# Substitutions in a nanobody against the THUMP domain of an rRNA methyltransferase

The starting design was a 124-residue nanobody (VHH) set against a largely helical, acidic face of the THUMP domain of ribosomal RNA large subunit methyltransferase K/L from Marinobacter nauticus. All structures and rankings here were computed, and none reflects a measured affinity.

Target sequence: SGYRACLWSRLANRVILNVADVDARSADELYAGVVDLDWQAHIPAGGSFRVTFLGQNEAIRNTQFGAQKVKDGIVDSIRGAGAPRPSVAPKDPDVTVSARLNRGRLSLGIDL

Starting nanobody: QVQLQESGGGLVQPGGSLRLSCAASGFDTDGSSMSWVRQAPGEGREWVSDIYGFRAITFYADSVKGRFTIARDNVKNTLYLLMDSLKSDDTAVYYCARPGKKSLFYGESSEIHWGQGTQVTVSS

In silico complex, binder last:
């Protein structure tokens, strides 16, 4: 499995869950992979989230653009499931989503 | 309940065109991710094309790029596959499919909903 739950639970008193890996050789692939995930299960109805995005590649050449594409996919996944639209909160969000881009793959996690 | 019903298949000459339809019920095609998949006699299923989310981002298998177009009409709640420049190798039963969203913790997809399929035969 690709999950490394509780790796830092003893030292940092935090849990970061690796939730999914998606293809990200283009912005379109990134969006398609993100929108296909069941985000409504992890972001409270009408709740808030933030995306932290690290890394770049030839198609996604800055982190602001990458973060926006992840946010678009999350919002559209939740809206497509018929749930209330979530809000993006730069401070004190209900959920922080971490995205780490390495070459053609994007690793996604949730900071609990 | 989710239901998908394909239509528009038939016999066509090489170089011809067809439009396949997939009438959807039990969910809105707007915002949905959907696929066309085909199966030739004696072969496994071959992915043909996808459309994703509200942004309608599309992908195509290399074997059909430039010849096939996936589209949807959200007012009619219908997915289409527009097939041009048909070849004998395109002969297959064509299915539309709606994969469920992947679970974030376990990485498993929910059940895939399939249509009944529609036969396309490309023959002179």
């Amino acid at each position: 499995s690709g999950y490394r739950a509780c790796l830092w639970s003893r030292l940092a008193n935090r849990v970061i869950l690796n939730v999914a890996d998606v293809d990200a050789r283009s912005a379109d692939e990134l969006y398609a992979g993100v929108v296909d995930l069941d985000w409504q299960a992890h972001i409270p109805a009408g709740g808030s989230f933030r995306v932290t995005f690290l890394g770049q590649n030839e198609a996604i050449r800055n982190t602001q653009f990458g973060a926006q594409k992840v946010k678009d996919g999350i919002v559209d996944s939740i809206r497509g499931a018929g749930a209330p639209r979530p809000s993006v909160a730069p401070k004190d969000p209900d959920v922080t989503v971490s995205a780490r881009l390495n070459r053609g793959r994007l690793s996604l996690g949730i900071d609990l | 309940q989710v239901q998908l019903q394909e239509s528009g298949g038939g016999l066509v000459q090489p170089g011809g065109s067809l439009r396949l339809s997939c009438a959807a019920s039990g969910f809105d095609t707007d915002g949905s991710s959907m696929s066309w998949v085909r199966q030739a006699p004696g072969e496994g299923r071959e992915w043909v094309s996808d459309i994703y989310g509200f942004r309608a981002i599309t992908f195509y298998a290399d074997s059909v790029k430039g010849r096939f177009t996936i589209a949807r009409d959200n007012v009619k709640n219908t997915l289409y596959l527009l097939m041009d420049s048909l070849k004998s190798d395109d002969t297959a039963v064509y299915y539309c499919a709606r994969p469920g969203k992947k679970s974030l913790f376990y990485g498993e997809s929910s059940e895939i909903h399939w249509g009944q399929g529609t036969q396309v035969t490309v023959s002179s």

Numbering is sequential along each chain and follows no antibody scheme. In the binder's CDR2, Tyr52, Phe54, Arg55, Ile57 and Phe59 lay across the target helices that carry Tyr31 and Asp76. In CDR3, Lys101 and Lys102 hydrogen-bonded to the target backbone between Val35 and Asp38, while Leu104 and Phe105 covered a hydrophobic patch beside target His42. Each variant was made from, and compared with, the best design so far, called the template.

## I57V

Binder Ile57, in CDR2, rested against target Asp28 and Tyr31 and was shortened to valine. The variant ranked higher and became the template. Valine kept the same partners, and binder Phe54 gained a backbone hydrogen bond to target Tyr31. The smaller side chain may have let the loop settle closer to the helix.

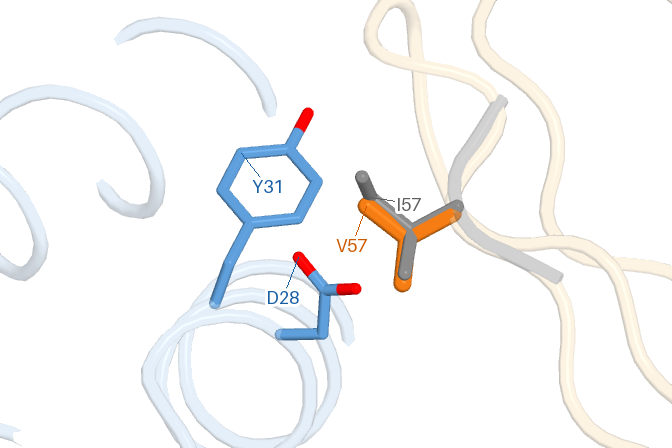
I57V beside target Asp28 and Tyr31, with the old side chain in gray, the new one in orange and target residues in blue. These views use one predicted model apiece and draw its polar contacts as dashes; the text follows the consensus of the predictions, so the two can differ.

## V57Y, K101L and F105Y

In the template, Val57 touched target Asp28 and Tyr31, Lys101 lay along target Asp36 to Asp38 and hydrogen-bonded to Ser77, and Phe105 met target Leu17 and His42. Replacing them with tyrosine, leucine and tyrosine gave a far poorer predicted binder. It could not be placed reliably on the target. Crowding at position 57 or loss of the lysine's polar contacts could have contributed, but the effects were not separable.

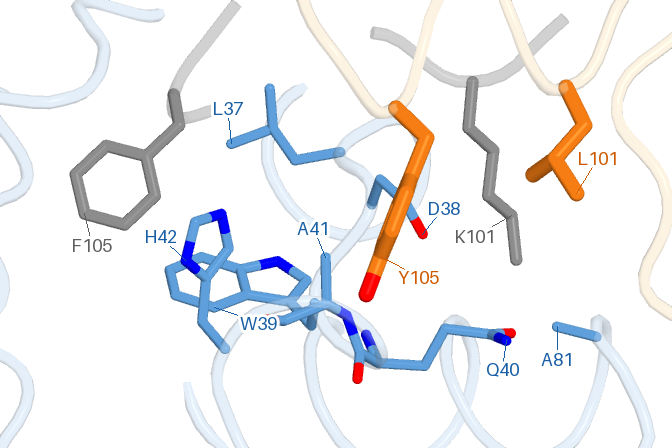
F105Y and K101L overlaid on the template's pose, near target Leu37, Asp38, Trp39 and His42.

## L104D

Aspartate replaced CDR3 Leu104, which sat among target Val19, Leu37, Trp39 and His42. The calculation strongly disfavored this substitution, and no dependable binding geometry emerged. A carboxylate is costly to remove from water, so it probably suited this mostly nonpolar patch poorly, especially with target Asp38 nearby.

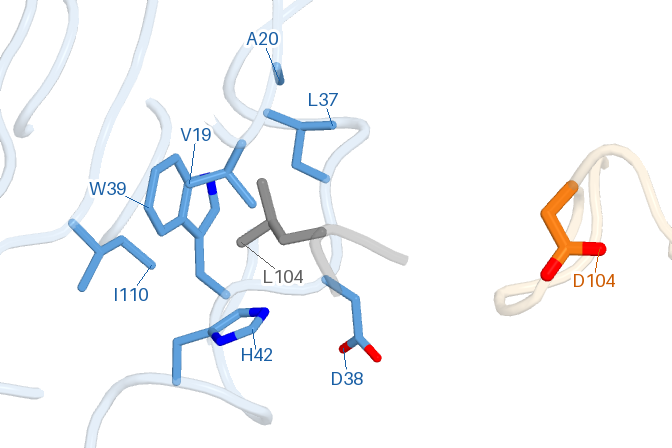
L104D overlaid on the template's pose, among target Val19, Leu37, Trp39 and His42.

## Y52W, F54Q and F105N

This variant changed three binder aromatics: Tyr52, against target Ala32, Val35 and Asp36; Phe54, against target Asp76, Arg79 and Gly80; and Phe105, against target Leu17 and His42. It ranked far lower, and its position on the target was uncertain. Glutamine and asparagine offered less nonpolar surface, and tryptophan may have been too bulky, although no single cause was isolated.

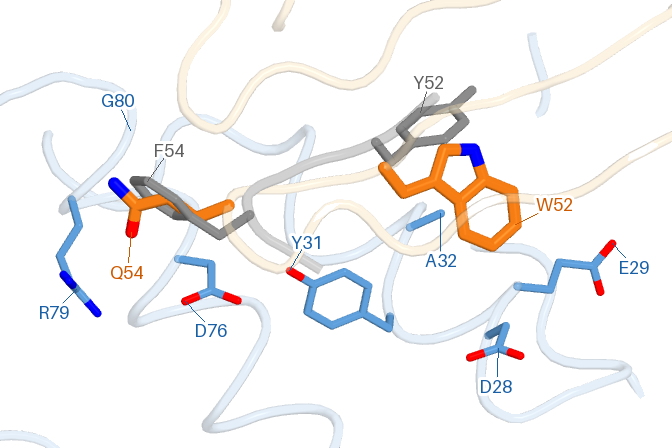
F54Q and Y52W with target Tyr31, Ala32, Asp76, Arg79 and Gly80.

## S103R

Ser103 in CDR3, which only grazed target Asp38, was changed to arginine. The ranking stayed about the same, and the template kept serine. Arginine made equally marginal contact with that aspartate, suggesting that a positive charge adds little merely by being near an acidic residue.

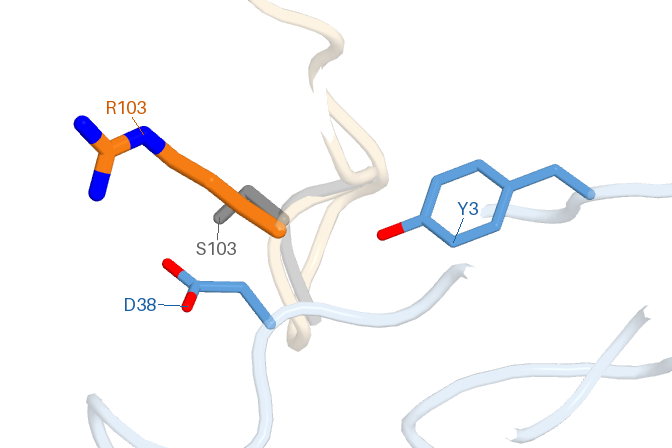
S103R with target Tyr3 and Asp38.

## Y106T

Threonine replaced CDR3 Tyr106, which had no persistent contact with the target. The modelled interaction became stronger, and Y106T was carried forward. Threonine also stayed off the target, while binder Leu104 gained contact with target Ile110 and binder Phe105 lost contact with target Leu17. The loop may have shifted, but the contacts did not clearly explain the gain.

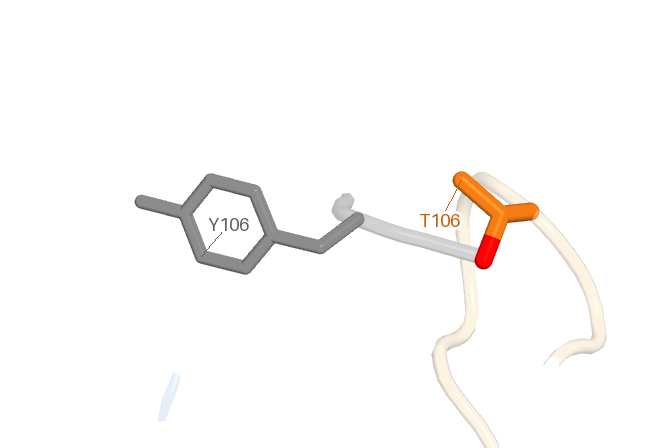
Y106T, with the earlier binder overlaid on the variant's pose and no target residue near enough to draw.

## R55Y

Arg55 in CDR2 was changed to tyrosine. The arginine had formed salt bridges with target Asp72 and Asp76 and a backbone hydrogen bond to Tyr31, while lying near the like charge of target Lys69. The variant was a much poorer predicted binder. Tyrosine kept the backbone bond and hydrogen-bonded to target Asp72, but the salt bridges disappeared, as did a backbone hydrogen bond from binder Leu104 to target Asp38. A neutral ring was probably an inadequate replacement for a flexible cation beside these aspartates.

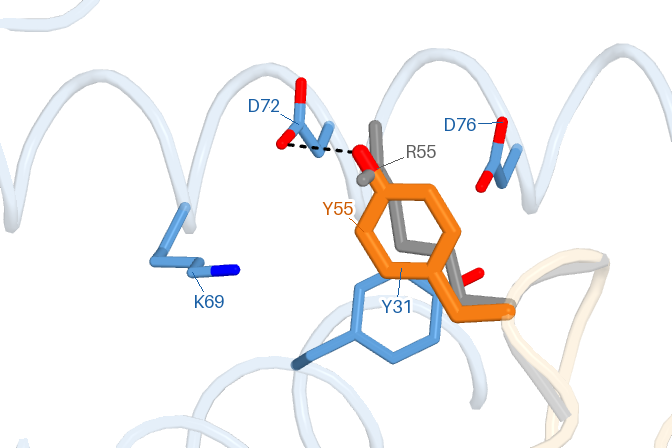
R55Y with target Tyr31, Lys69, Asp72 and Asp76.

## Y52F, F54R and K102E

These substitutions altered binder Tyr52, which lay on target Ala32, Val35 and Asp36; binder Phe54, which covered target Asp76, Arg79 and Gly80; and binder Lys102, whose backbone paired with that of target Asp36 and Asp38. The variant ranked far below the template and had no well-defined placement. Charge repulsion was a possible cause, since the new arginine would lie near target Arg79 and the glutamate near target aspartates.

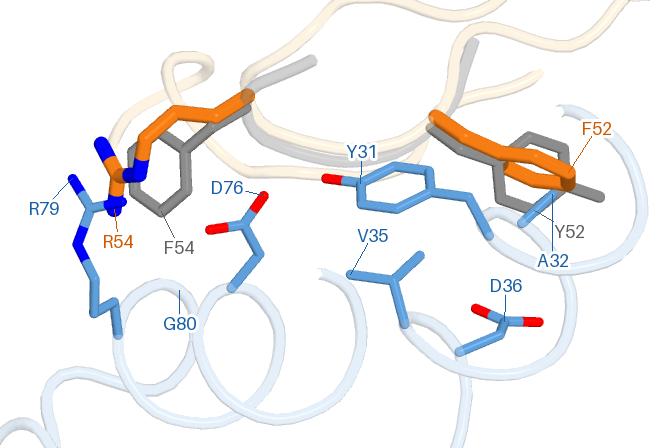
Y52F and F54R overlaid on the template's pose, with target Ala32, Val35, Asp36, Asp76 and Arg79.

## Y52R, R55Y and A56G

Within CDR2, arginine replaced Tyr52 beside target Ala32, Val35 and Asp36, tyrosine replaced the salt-bridging Arg55, and glycine replaced Ala56, which had no lasting target contact. The modelled interaction weakened. Binder Arg52 formed a salt bridge with target Asp36 and a hydrogen bond to the Ala32 backbone, but position 55 again lost its ionic pairs. The drop was smaller than with R55Y alone, so Y52R or A56G may have partly compensated.

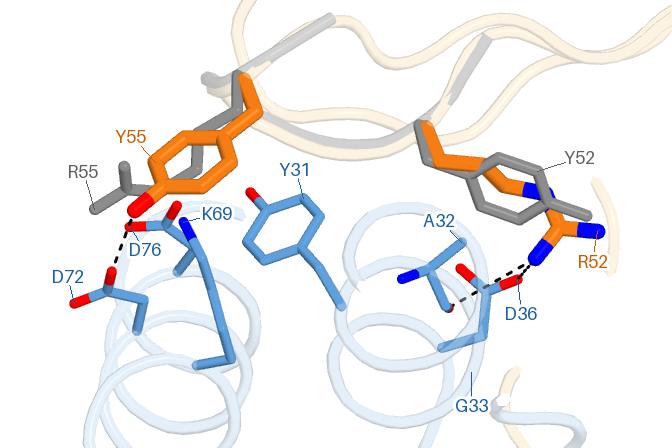
R55Y and Y52R with target Tyr31, Ala32, Asp36, Asp72 and Asp76.

## R55K

Lysine took the place of binder Arg55, the partner of target Asp72 and Asp76. The calculation favored neither residue, and the template was unchanged. Lysine retained the contacts with target Tyr31 and the salt bridge to Asp72, while losing both the Asp76 bridge and the close approach to Lys69. A positive charge reaching this acidic site appeared to be sufficient.

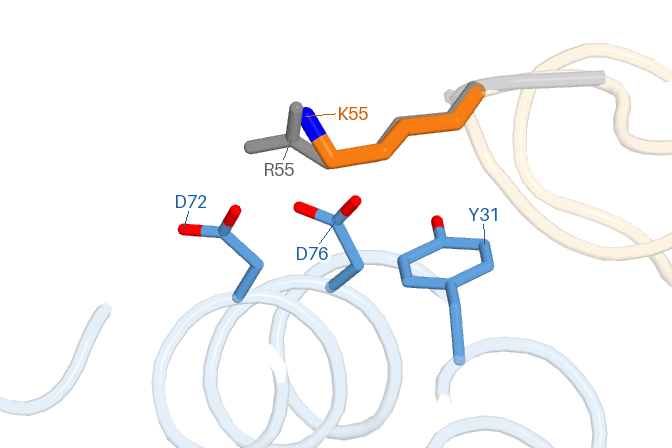
R55K with target Tyr31, Asp72 and Asp76.

## R55I

The same binder arginine, which touched target Tyr31 as well as the aspartates, was next changed to isoleucine. This variant ranked lower. Isoleucine still leaned on target Tyr31 but made neither the salt bridges nor the backbone hydrogen bond. The result again suggested a preference for positive charge, although the contacts did not explain why tyrosine had cost more.

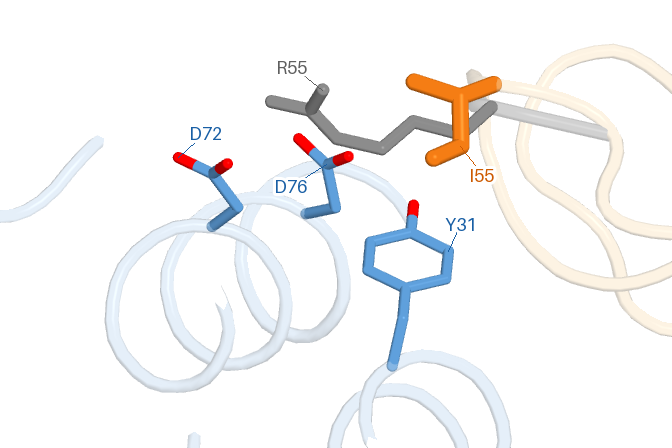
R55I with target Tyr31, Asp72 and Asp76.

## Y52R, R55K and S109P

Binder Tyr52, on target Ala32, Val35 and Asp36, became arginine, and binder Arg55, paired with target Asp72 and Asp76, became lysine. Proline replaced CDR3 Ser109, which had no stable target contact. The combination was a better predicted binder and became the template.

Binder Arg52 formed a salt bridge with target Asp36 and hydrogen-bonded to the Ala32 backbone, and Ser33 in CDR1 gained a hydrogen bond to the same aspartate. Binder Lys55 paired with target Asp72, and the proline stayed off the target. Hydrogen bonds from binder Lys101 to target Ser77 and from binder Leu104 to target Asp38 were lost. Because R55K alone had been neutral, the new bonds around target Asp36 were a plausible source of the gain, but an effect of proline on loop shape could not be excluded.

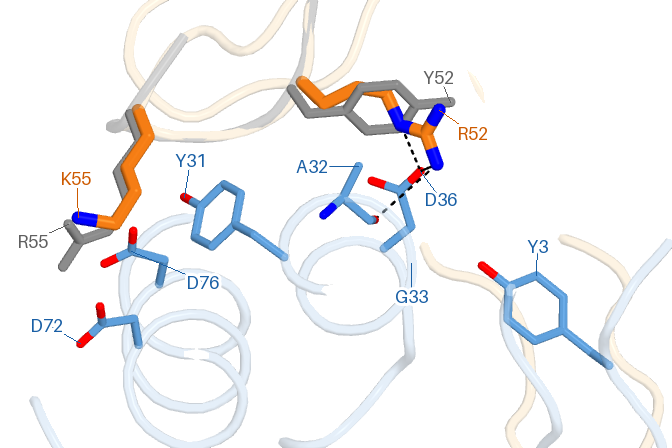
R55K and Y52R with target Tyr31, Ala32, Asp36, Asp72 and Asp76.

## R52Q, G53S and F105Y

This variant changed binder Arg52, paired with target Asp36; binder Gly53, which brushed target Tyr31 and Val35; and binder Phe105, which in this template touched target Leu17 and His42. The modelled interaction became far weaker. Glutamine reduced the salt bridge to a hydrogen bond, serine pressed against target Tyr31 and Val35, and tyrosine added contact with target Tyr3. Binder Phe54 lost its backbone hydrogen bond to target Tyr31. Lost charge, crowding beneath CDR2 or the added hydroxyl at position 105 could each have contributed.

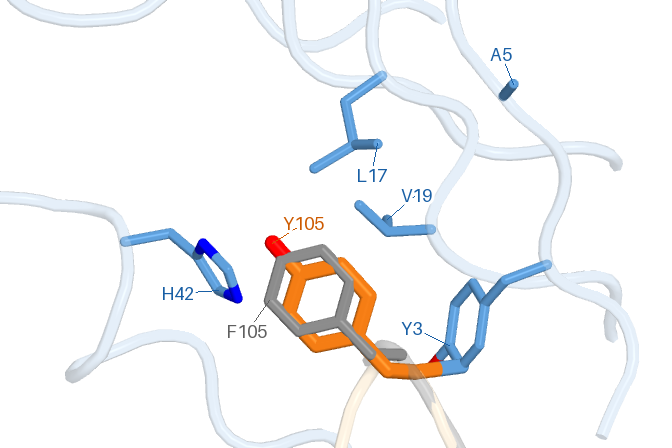
F105Y with target Tyr3, Leu17, Val19 and His42.

## F105V

Binder Phe105, lying against target Leu17 and His42, was reduced to valine. The variant ranked about level with the template, which retained phenylalanine. Valine only skimmed target His42, implying that the ring's contacts contributed little and that a smaller nonpolar residue could serve.

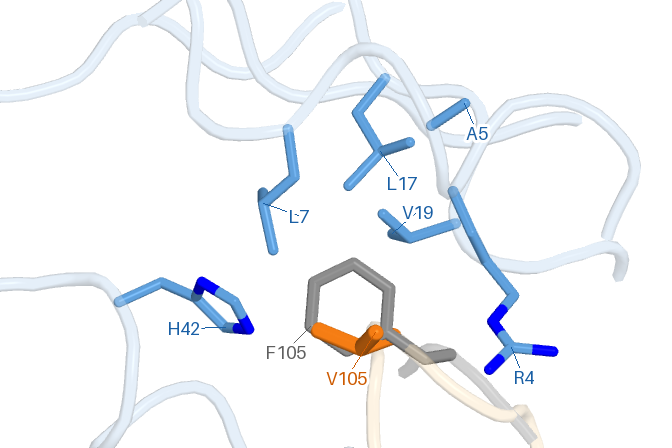
F105V with target Leu17, Val19 and His42.

## F54D

Aspartate replaced CDR2 Phe54, whose ring lay over target Asp76, Arg79 and Gly80. The substitution was disfavored by the calculation. Aspartate kept the backbone bond to target Tyr31 and gained a salt bridge to Arg79, but sat close to the negative Asp76. Binder Lys55 also switched its salt bridge from target Asp72 to Asp76. Repulsion and the loss of ring packing probably outweighed the new ion pair.

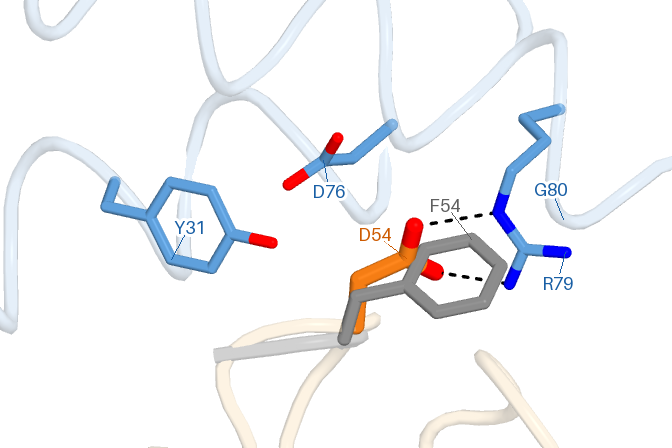
F54D with target Tyr31, Asp76, Arg79 and Gly80.

## F54W, V57A and L104N

Binder Phe54, on target Asp76, Arg79 and Gly80, was enlarged to tryptophan, and binder Val57, on target Asp28 and Tyr31, was trimmed to alanine. Asparagine replaced binder Leu104 in the patch around target Val19 and Trp39. The variant ranked much lower, with no trustworthy model of the complex. A polar residue at position 104 was a likely contributor, given L104D, though the other substitutions may also have mattered.

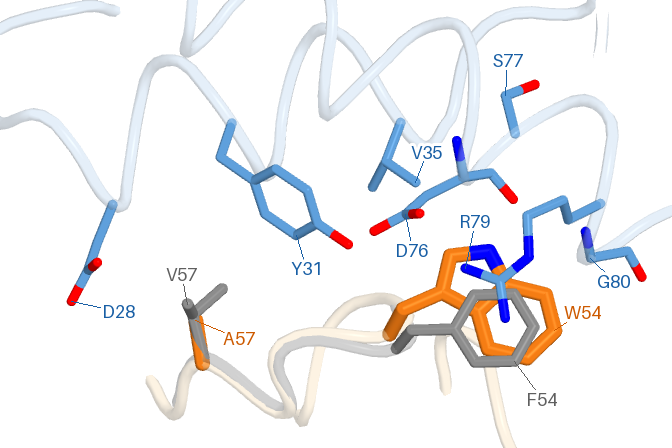
F54W and V57A overlaid on the template's pose, with target Asp28, Tyr31, Asp76, Arg79 and Gly80.

## The design with Y52R, R55K, I57V, Y106T and S109P

The best design overall carried these five substitutions. It ranked far above the starting nanobody, and its interface was predicted with confidence.

Final nanobody: QVQLQESGGGLVQPGGSLRLSCAASGFDTDGSSMSWVRQAPGEGREWVSDIRGFKAVTFYADSVKGRFTIARDNVKNTLYLLMDSLKSDDTAVYYCARPGKKSLFTGEPSEIHWGQGTQVTVSS

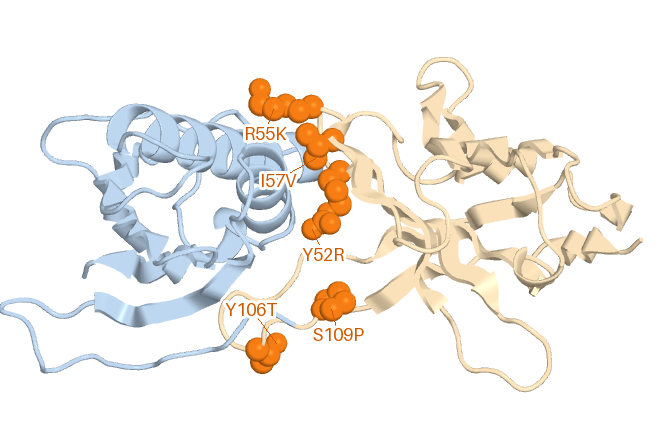
The whole final complex, with the target in pale blue, the binder in pale orange and side chains that differ from the start as orange spheres.

In CDR2, the predictions favored positive charges placed directly against target aspartates. Lysine or arginine served at binder position 55, facing target Asp72, and arginine at position 52 faced target Asp36, although it was favored only as part of a combination. Nonpolar packing surrounded these charges: phenylalanine was preferred to aspartate at binder position 54 and valine to isoleucine at 57. Binder Phe59 also lay on the target helix but was never varied.

In CDR3, the predictions favored a hydrophobic Leu104 against target Val19, Leu37, Trp39 and His42. Binder Lys101 and Lys102 held the adjoining target backbone, though neither was changed alone. Binder position 103 tolerated arginine, 105 tolerated valine, and threonine was preferred to tyrosine at 106, outside the contact surface. The calculation argued most clearly against removing the positive charge at binder position 55 and against placing aspartate at the packing positions 54 and 104, even where it offered a new salt bridge.